# Mutations in a minibinder against a MoaD/ThiS family protein

The target, a MoaD/ThiS family protein from a Candidatus Bathyarchaeota archaeon: MIRLAYETVLMRYSLISPLFSYCYGVCTLQVSIRFFTSLRELIGKKEETLAFPQGASVTVDMVLSSLVKLYGKPFVEYIYNHKTGEVKGFLQLLVNGKSIATLSGLKTELATGDVLAILPPVGGG

The starting binder, 88 residues long: EKAKLESEITQEGDVLSADATLTDKNGEEYVLAMRFKIIGGLAQYFFLASEGEPEYPPENSETVSLEKAIDYAKDLIEYAEEVLAKLQ

Computed backbone of the complex, before any changes:
Amino acid sequence: MIRLAYETVLMRYSLISPLFSYCYGVCTLQVSIRFFTSLRELIGKKEETLAFPQGASVTVDMVLSSLVKLYGKPFVEYIYNHKTGEVKGFLQLLVNGKSIATLSGLKTELATGDVLAILPPVGGG
Amino acid sequence: EKAKLESEITQEGDVLSADATLTDKNGEEYVLAMRFKIIGGLAQYFFLASEGEPEYPPENSETVSLEKAIDYAKDLIEYAEEVLAKLQ
Repeated sequence: MIRLAYETVLMRYSLISPLFSYCYGVCTLQVSIRFFTSLRELIGKKEETLAFPQGASVTVDMVLSSLVKLYGKPFVEYIYNHKTGEVKGFLQLLVNGKSIATLSGLKTELATGDVLAILPPVGGG
Repeated sequence: EKAKLESEITQEGDVLSADATLTDKNGEEYVLAMRFKIIGGLAQYFFLASEGEPEYPPENSETVSLEKAIDYAKDLIEYAEEVLAKLQ
């Protein structure tokens, strides 16, 4: 489901330009997020779609911030180390199958159609 | 020069595995894998591999039903299929 950033932009453009609704599918940057294992259970669904204004520079940390706004404290506690405030080091963050550690980390830029996967860590028994 | 996906879900002994290898148009491989250890009809999620990541993440073990573990394994394969479409 497309959320906050798109709704704000859509409302504004609908008041100014009646053609914005027609351009909806080509005027936004859309990224998908996939949630795995216990994170999928925490969120209650396996995927989310976020929309941003076309031409925006969208990074992984901006997507995580948007997800914080959507899902609140349970998401924050799952993703971030409460002592350091940093994303937990053993979370696997993949853009189109490739770890952000091999890209630009949290500053990795996303484009329309990109998929961010959040794979929680596993523990030993 | 076409992107490829090789994937399978298998069980060998007490280990349920999902494996996906994506190869992009340049021949670069992206490996995704999950493993569950089957103990008494339950499944303990104990392994996740992605490109360049450690094999032994340590801290939280997830124990689920075998049915749920298979569902998680299928979810990884579905993600790999979605990435394949993007790599075309």

The site centres on the target's strands, where F36, L94, V115, A117 and L119 form a hydrophobic patch. Target R34, R40, E41 and K46 give it a charged border, and the target's loops around G97 and V122 extend it. The starting binder meets this surface mainly with helix 1 and strands 3 and 4.

Structures and binding outcomes here are all computed, not measured. Each variant is built on the best design so far, the incumbent, and compared with it. Residues belong to the binder unless marked as the target's.

## Y30->M, N60->P, L76->F

Should these mutations be adopted, the target is predicted to be held more tightly. On helix 1, F76 keeps leucine's contact with target F36 and also reaches target L119. M30, on strand 3, rests against target G97 and K98 as tyrosine does, while loop residue P60 gives up a marginal contact. Fuller coverage of the hydrophobic patch is a plausible cause, though no mutation is isolated. All three are carried forward.

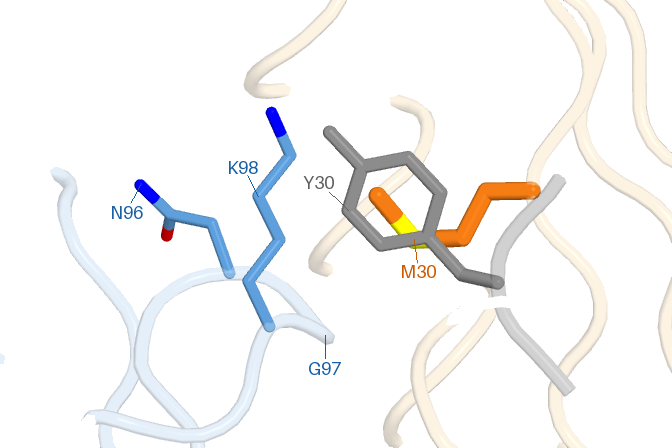
Y30->M beside target N96, G97 and K98, with the old side chain gray, the new one orange and target residues blue. Throughout, dashed lines are the polar contacts of just the one model drawn; a bond that most other predictions lack is treated as absent in the text.

## P60->K, D75->N

One would expect this variant to bind more weakly than the incumbent. On helix 1, D75 forms salt bridges with target R40 and K46. Neutral asparagine hydrogen-bonds to target R34 and the backbone of target F35 instead. Position 60 makes no lasting contact either way, so the missing charge is the likelier cause.

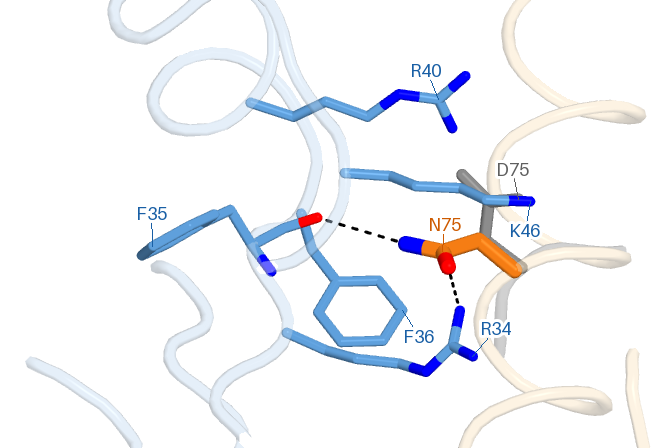
D75->N among target R34, F35, F36, R40 and K46.

## L32->R, D75->S

With these mutations, predicted affinity falls far below the incumbent's. S75 hydrogen-bonds to target R40 but lacks aspartate's salt bridges and its contact with target F36. On strand 3, R32 trades packing against target G97 for a hydrogen bond to its backbone. Either exchange could be costly.

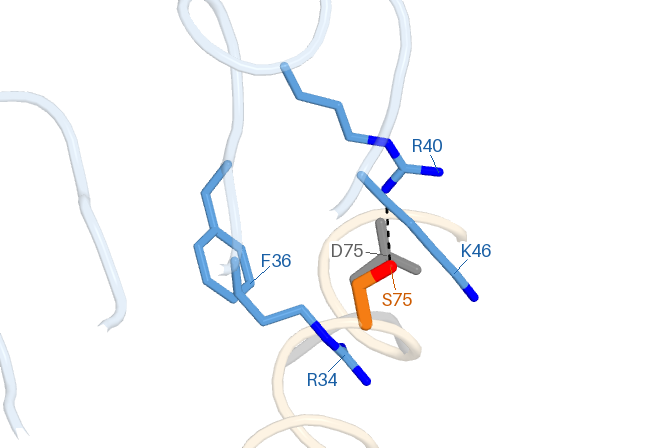
D75->S with target R34, F36, R40 and K46.

## Y45->K, E62->P, Y72->R

Assuming the binder acquires these mutations, the modelled complex is far less stable. In the incumbent, Y45 on strand 4 lies against target P120 and V122, loop residue E62 hydrogen-bonds to target T37 and S38, and Y72 on helix 1 covers target T37, R40 and E41. The variant cannot be placed reliably, so its new contacts are unknown.

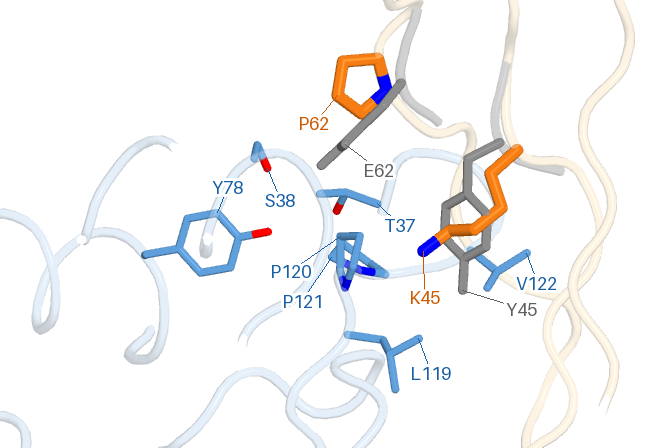
E62->P and Y45->K, overlaid on the earlier pose, near target T37, S38, P120 and V122.

## E55->L, T63->P

In the predictions, this pair seems to help binding. Loop residue L55 settles against target Q92, which glutamate only grazes. Position 63 stays off the target, though proline may stiffen its loop. Elsewhere, Y45 reaches target T37 and S50 hydrogen-bonds to the backbone of target G97, while E62 loses its hydrogen bonds. Both mutations join the incumbent, their separate contributions unknown.

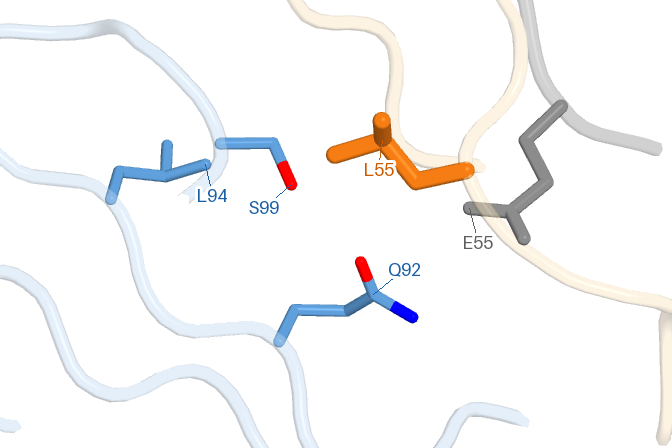
E55->L near target Q92, L94 and S99, with the old binder overlaid on the new pose.

## F46->L, F47->L, L48->Y

These strand 4 mutations render the modelled binder far less sticky toward the target. Y48 keeps leucine's contacts with target Q92 and L119 and adds target L94, and the replaced phenylalanines only skim target V122. Those contacts do not explain the drop. Disturbed packing within the binder might, since E51, P57 and Y79 also lose interactions.

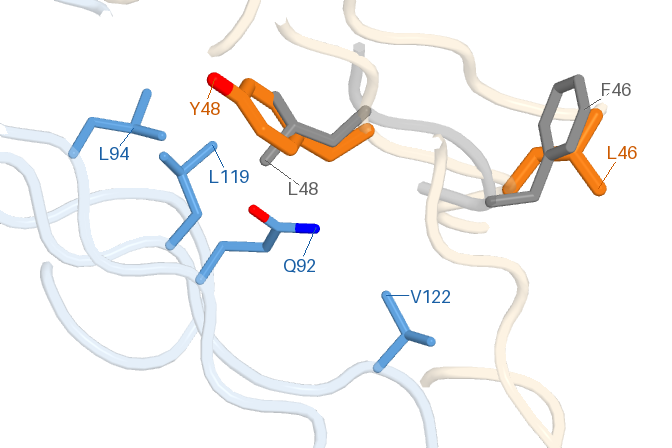
L48->Y and F46->L with target Q92, L94, L119 and V122.

## E59->V, D75->Q

Should this pair be adopted, the target is expected to be held far more weakly. Q75 stays against target F36 but cannot pair charges with target R40 and K46. In the loop, V59 loses the backbone hydrogen bond between E59 and target G123. The binder shifts, and the salt bridge from D71 to target R40 goes too.

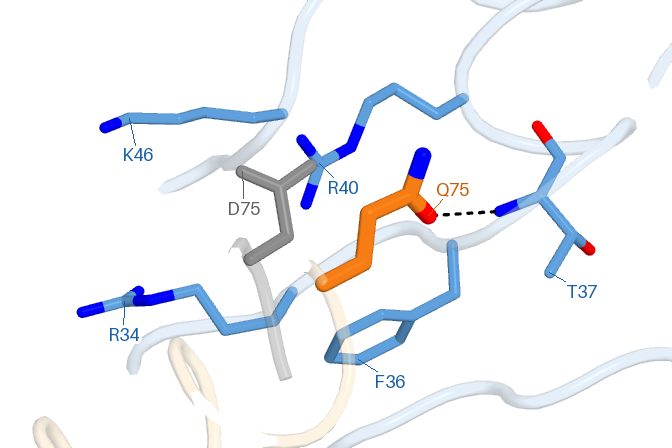
D75->Q among target R34, F36, T37, R40 and K46.

## Y56->W, D75->L

One would expect this variant to bind far more weakly than the incumbent. L75 puts hydrocarbon against target R40 and K46 in place of salt bridges, and D71 again parts from target R40. Loop position 56 goes from a faint contact to no steady one. Every D75 replacement has a companion mutation, but together they suggest that this basic pair wants an acid.

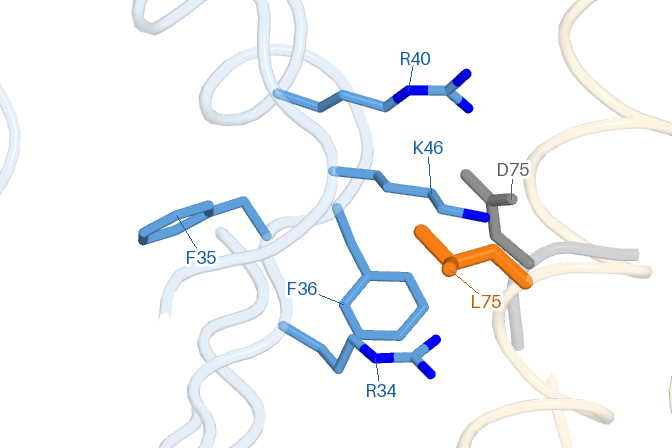
D75->L among target R34, F35, F36, R40 and K46.

## F46->V, E59->H

With these mutations, computed affinity roughly matches the incumbent's. H59 keeps the hydrogen bond to target G123, which runs between backbones and so need not depend on glutamate. V46 remains at the fringe of target V122, as phenylalanine is. Neither mutation is carried forward.

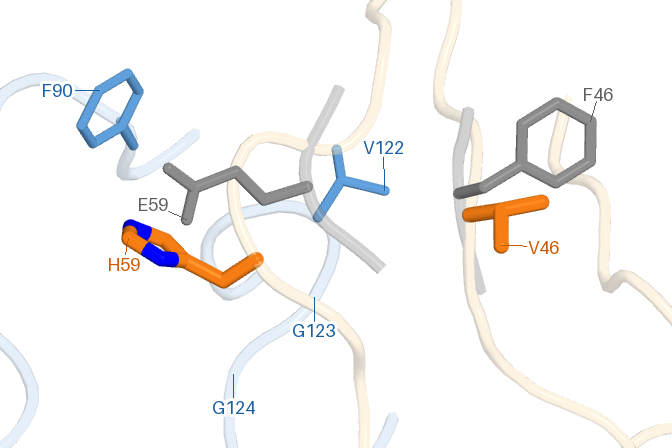
E59->H and F46->V near target F90, V122, G123 and G124.

## L48->V, E82->S

Assuming the binder acquires this pair, the complex is predicted to be more stable. On helix 1, E82 forms a salt bridge with target R34 but also sits near the like charge of target E47. Serine holds target R34 by a hydrogen bond and still touches target V115, presumably without that repulsion. On strand 4, V48 keeps target Q92 and releases target L119. Either mutation could account for the gain, and both enter the incumbent.

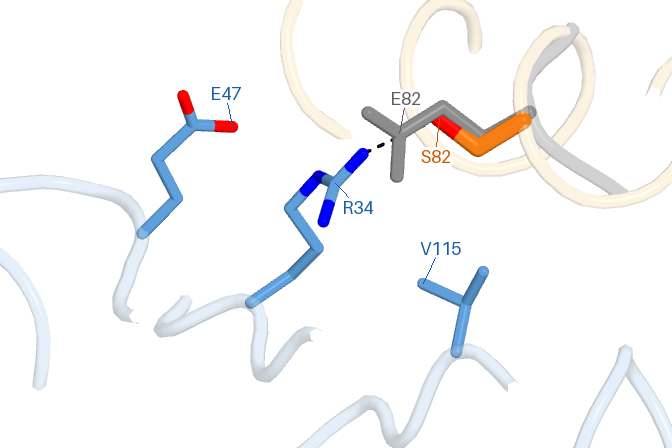
E82->S with target R34, E47 and V115.

## Y56->P, Y72->A

This pair seems to hurt predicted binding badly. In the current incumbent, Y56 hydrogen-bonds to the backbone of target G89 and L91 and lies against target F90 and Q92. Proline retains almost none of this. Alanine is likewise too short to replace Y72 across target T37, R40 and E41, so both losses probably matter.

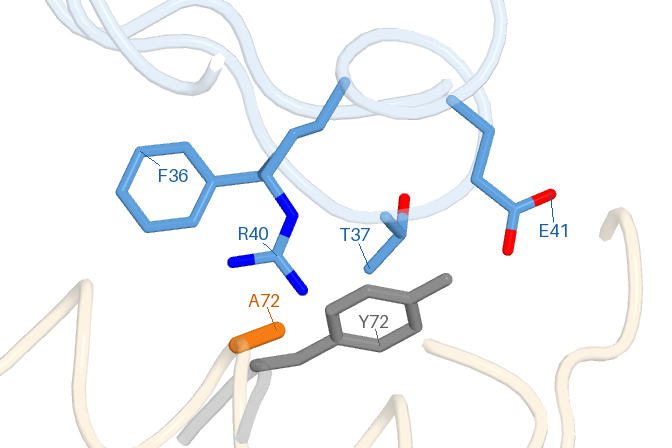
Y72->A beside target F36, T37, R40 and E41.

## K68->Y, D71->F

These helix 1 mutations leave the binder far less sticky in the model. The salt bridges from K68 to target E41 and from D71 to target R40 vanish, and the new rings hardly engage. Y72 also comes away from those target residues. Removing the like-charge approach of K68 to target R40 apparently does not compensate.

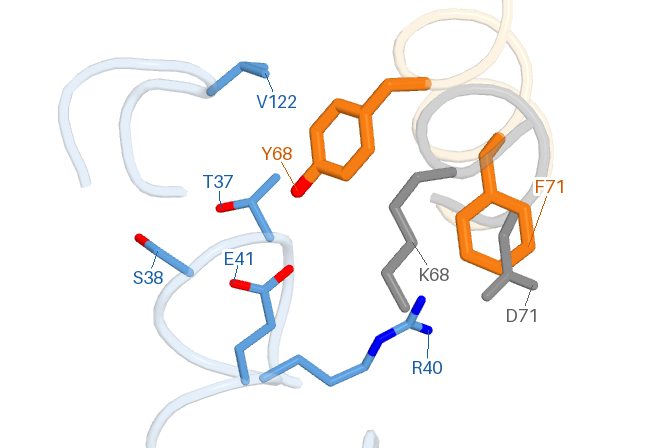
K68->Y and D71->F with target T37, S38, R40, E41 and V122.

## Y72->A, K86->R

Should these mutations be adopted, the predicted hold on the target is far weaker. R86, late in helix 1, preserves lysine's salt bridge with target D114, while its hydrogen bond moves from the backbone of target T112 to that of target G113. That mild change points suspicion at A72, which again forfeits tyrosine's packing and its hydrogen bond to target E41.

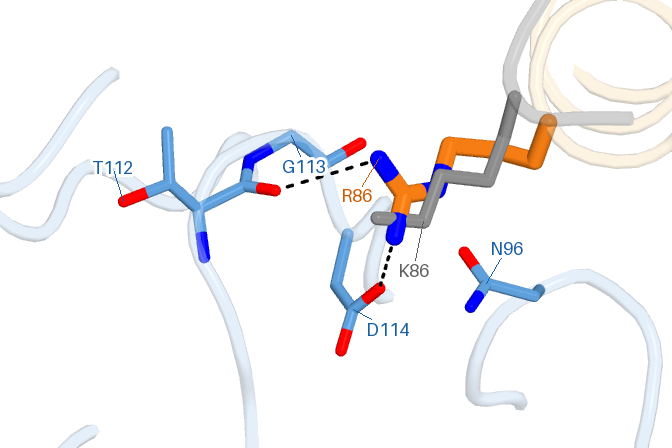
K86->R near target N96, T112, G113 and D114.

## L55->T, P58->F, Y72->H

One would expect weaker binding from this variant than from the incumbent. H72 still covers target T37, R40 and E41, with hydrogen bonds to the charged pair. In the loop, F58 extends proline's contact with target V122 to its neighbours, but T55 loses leucine's packing against target Q92 and S99. That loss or the smaller ring at 72 may be responsible.

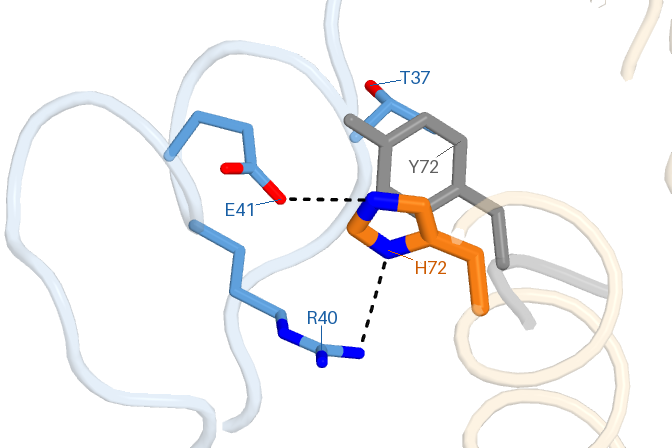
Y72->H beside target T37, R40 and E41.

## Y56->P, P58->K, D71->E

With these mutations, predicted affinity drops steeply. P56 touches target V122 instead of the target's G89 to Q92 stretch, and K58 moves from target V122 to target G123 and G124. E71 keeps the salt bridge with target R40, although K68 loses its own with target E41. A displaced loop is one reasonable explanation.

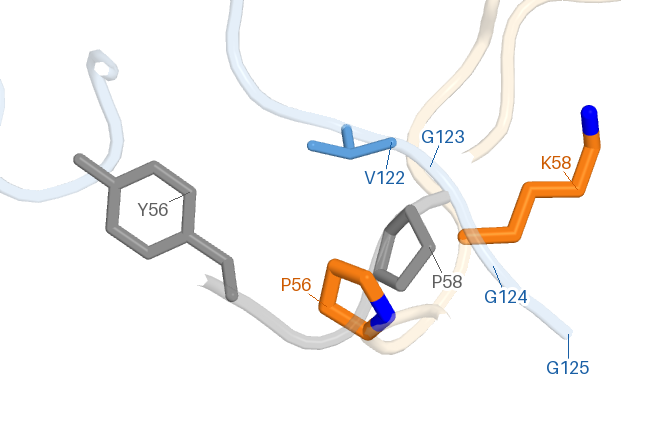
Y56->P and P58->K near target V122 to G125, with the old binder overlaid on the new pose.

## M30->L, D71->E, Y72->N

Assuming the binder takes on these mutations, the computed complex is less stable. L30 makes the same contacts as methionine. E71 pairs with target K46 rather than target R40, and E78 loses its salt bridge to that lysine. N72 holds only target T37. The cost appears to lie in thinner contact with the target's helix.

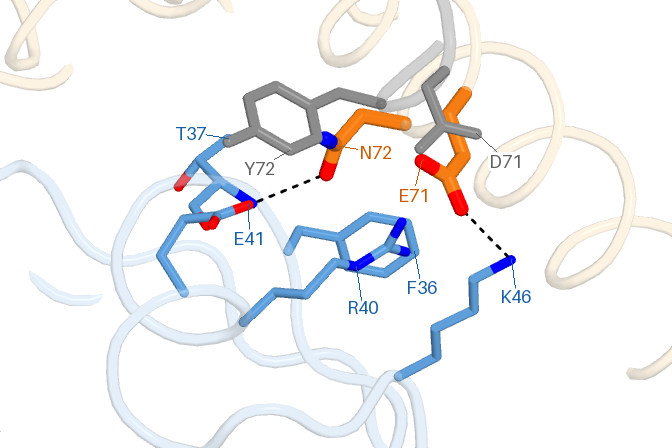
Y72->N and D71->E among target F36, T37, R40, E41 and K46.

## D71->E, Y72->A

In the predictions, this pair seems to do binding great harm. E71 retains the salt bridge to target R40, while A72 merely brushes target F36 and T37. The missing ring is the natural suspect, as in the other A72 variants, though the longer acid may contribute.

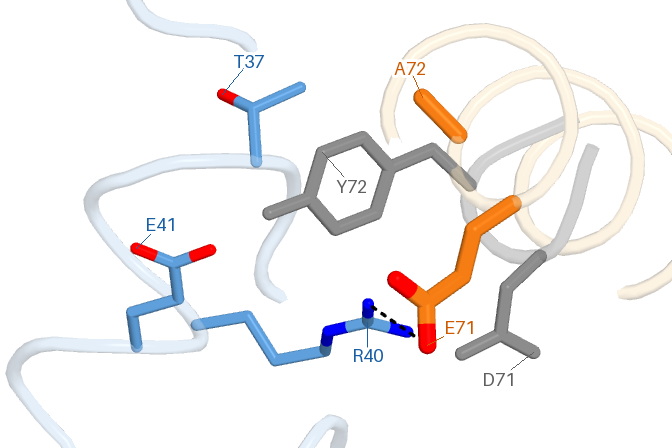
Y72->A and D71->E with target T37, R40 and E41.

## P60->N, S61->G, D71->E

These mutations render the modelled binder much less sticky toward the target. N60 stays peripheral, G61 gains a backbone hydrogen bond with target G124, and E71 still pairs with target R40. More contacts form around target V122, but Y72 no longer lies against target R40 and E41. Gains at the target's tail may be poor compensation for losses at its helix.

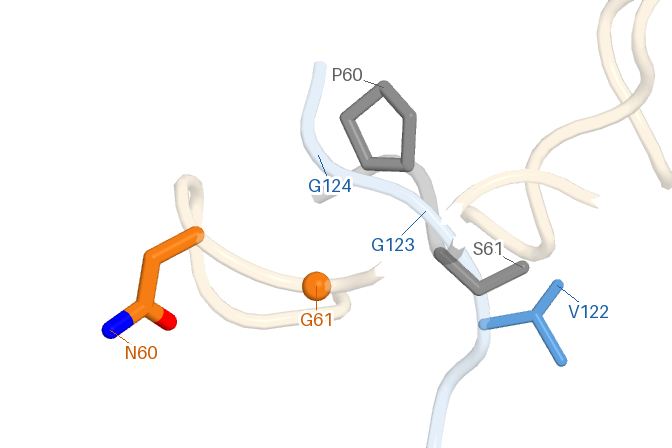
S61->G and P60->N near target V122, G123 and G124.

## The resulting design

The best design carries Y30->M, L48->V, E55->L, N60->P, T63->P, L76->F and E82->S. It is predicted to bind far better than the start, with a confidently modelled interface.

Its sequence: EKAKLESEITQEGDVLSADATLTDKNGEEMVLAMRFKIIGGLAQYFFVASEGEPLYPPEPSEPVSLEKAIDYAKDFIEYAESVLAKLQ

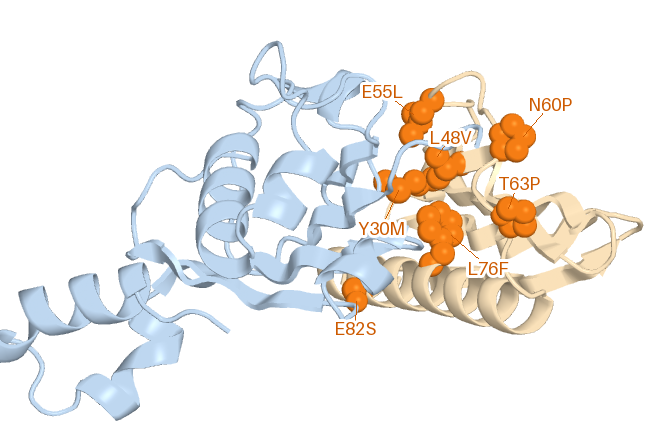
The final complex, with the target pale blue, the binder pale orange and side chains that differ from the start as orange spheres.

## What the target wants

Because the mutations come in groups, preferences at single positions are inferences. The predictions favor a helix with aromatic side chains over the hydrophobic patch: F76 against target F36 and L119, and Y79, never varied, against target F36, L94, V115 and A117. Along the charged border they favor tyrosine at 72, aspartate at 75 facing target R40 and K46, and the salt bridges of K68 and D71. Further along the helix, the best design has a small neutral residue at 82 near target E47 and a base at 86 for target D114.

Outside the helix, the predictions favor nonpolar packing from M30, L32, V48 and L55, and a tyrosine at 56 that reaches the target's backbone. They disfavor variants that neutralize D75, replace Y72, put proline at 56, or place aromatics at 68 and 71. Even glutamate at 71 appears only in variants predicted to bind more weakly. Avoid trading the helix's contacts with target R40 and E41 for extra contacts with the target's glycine-rich tail.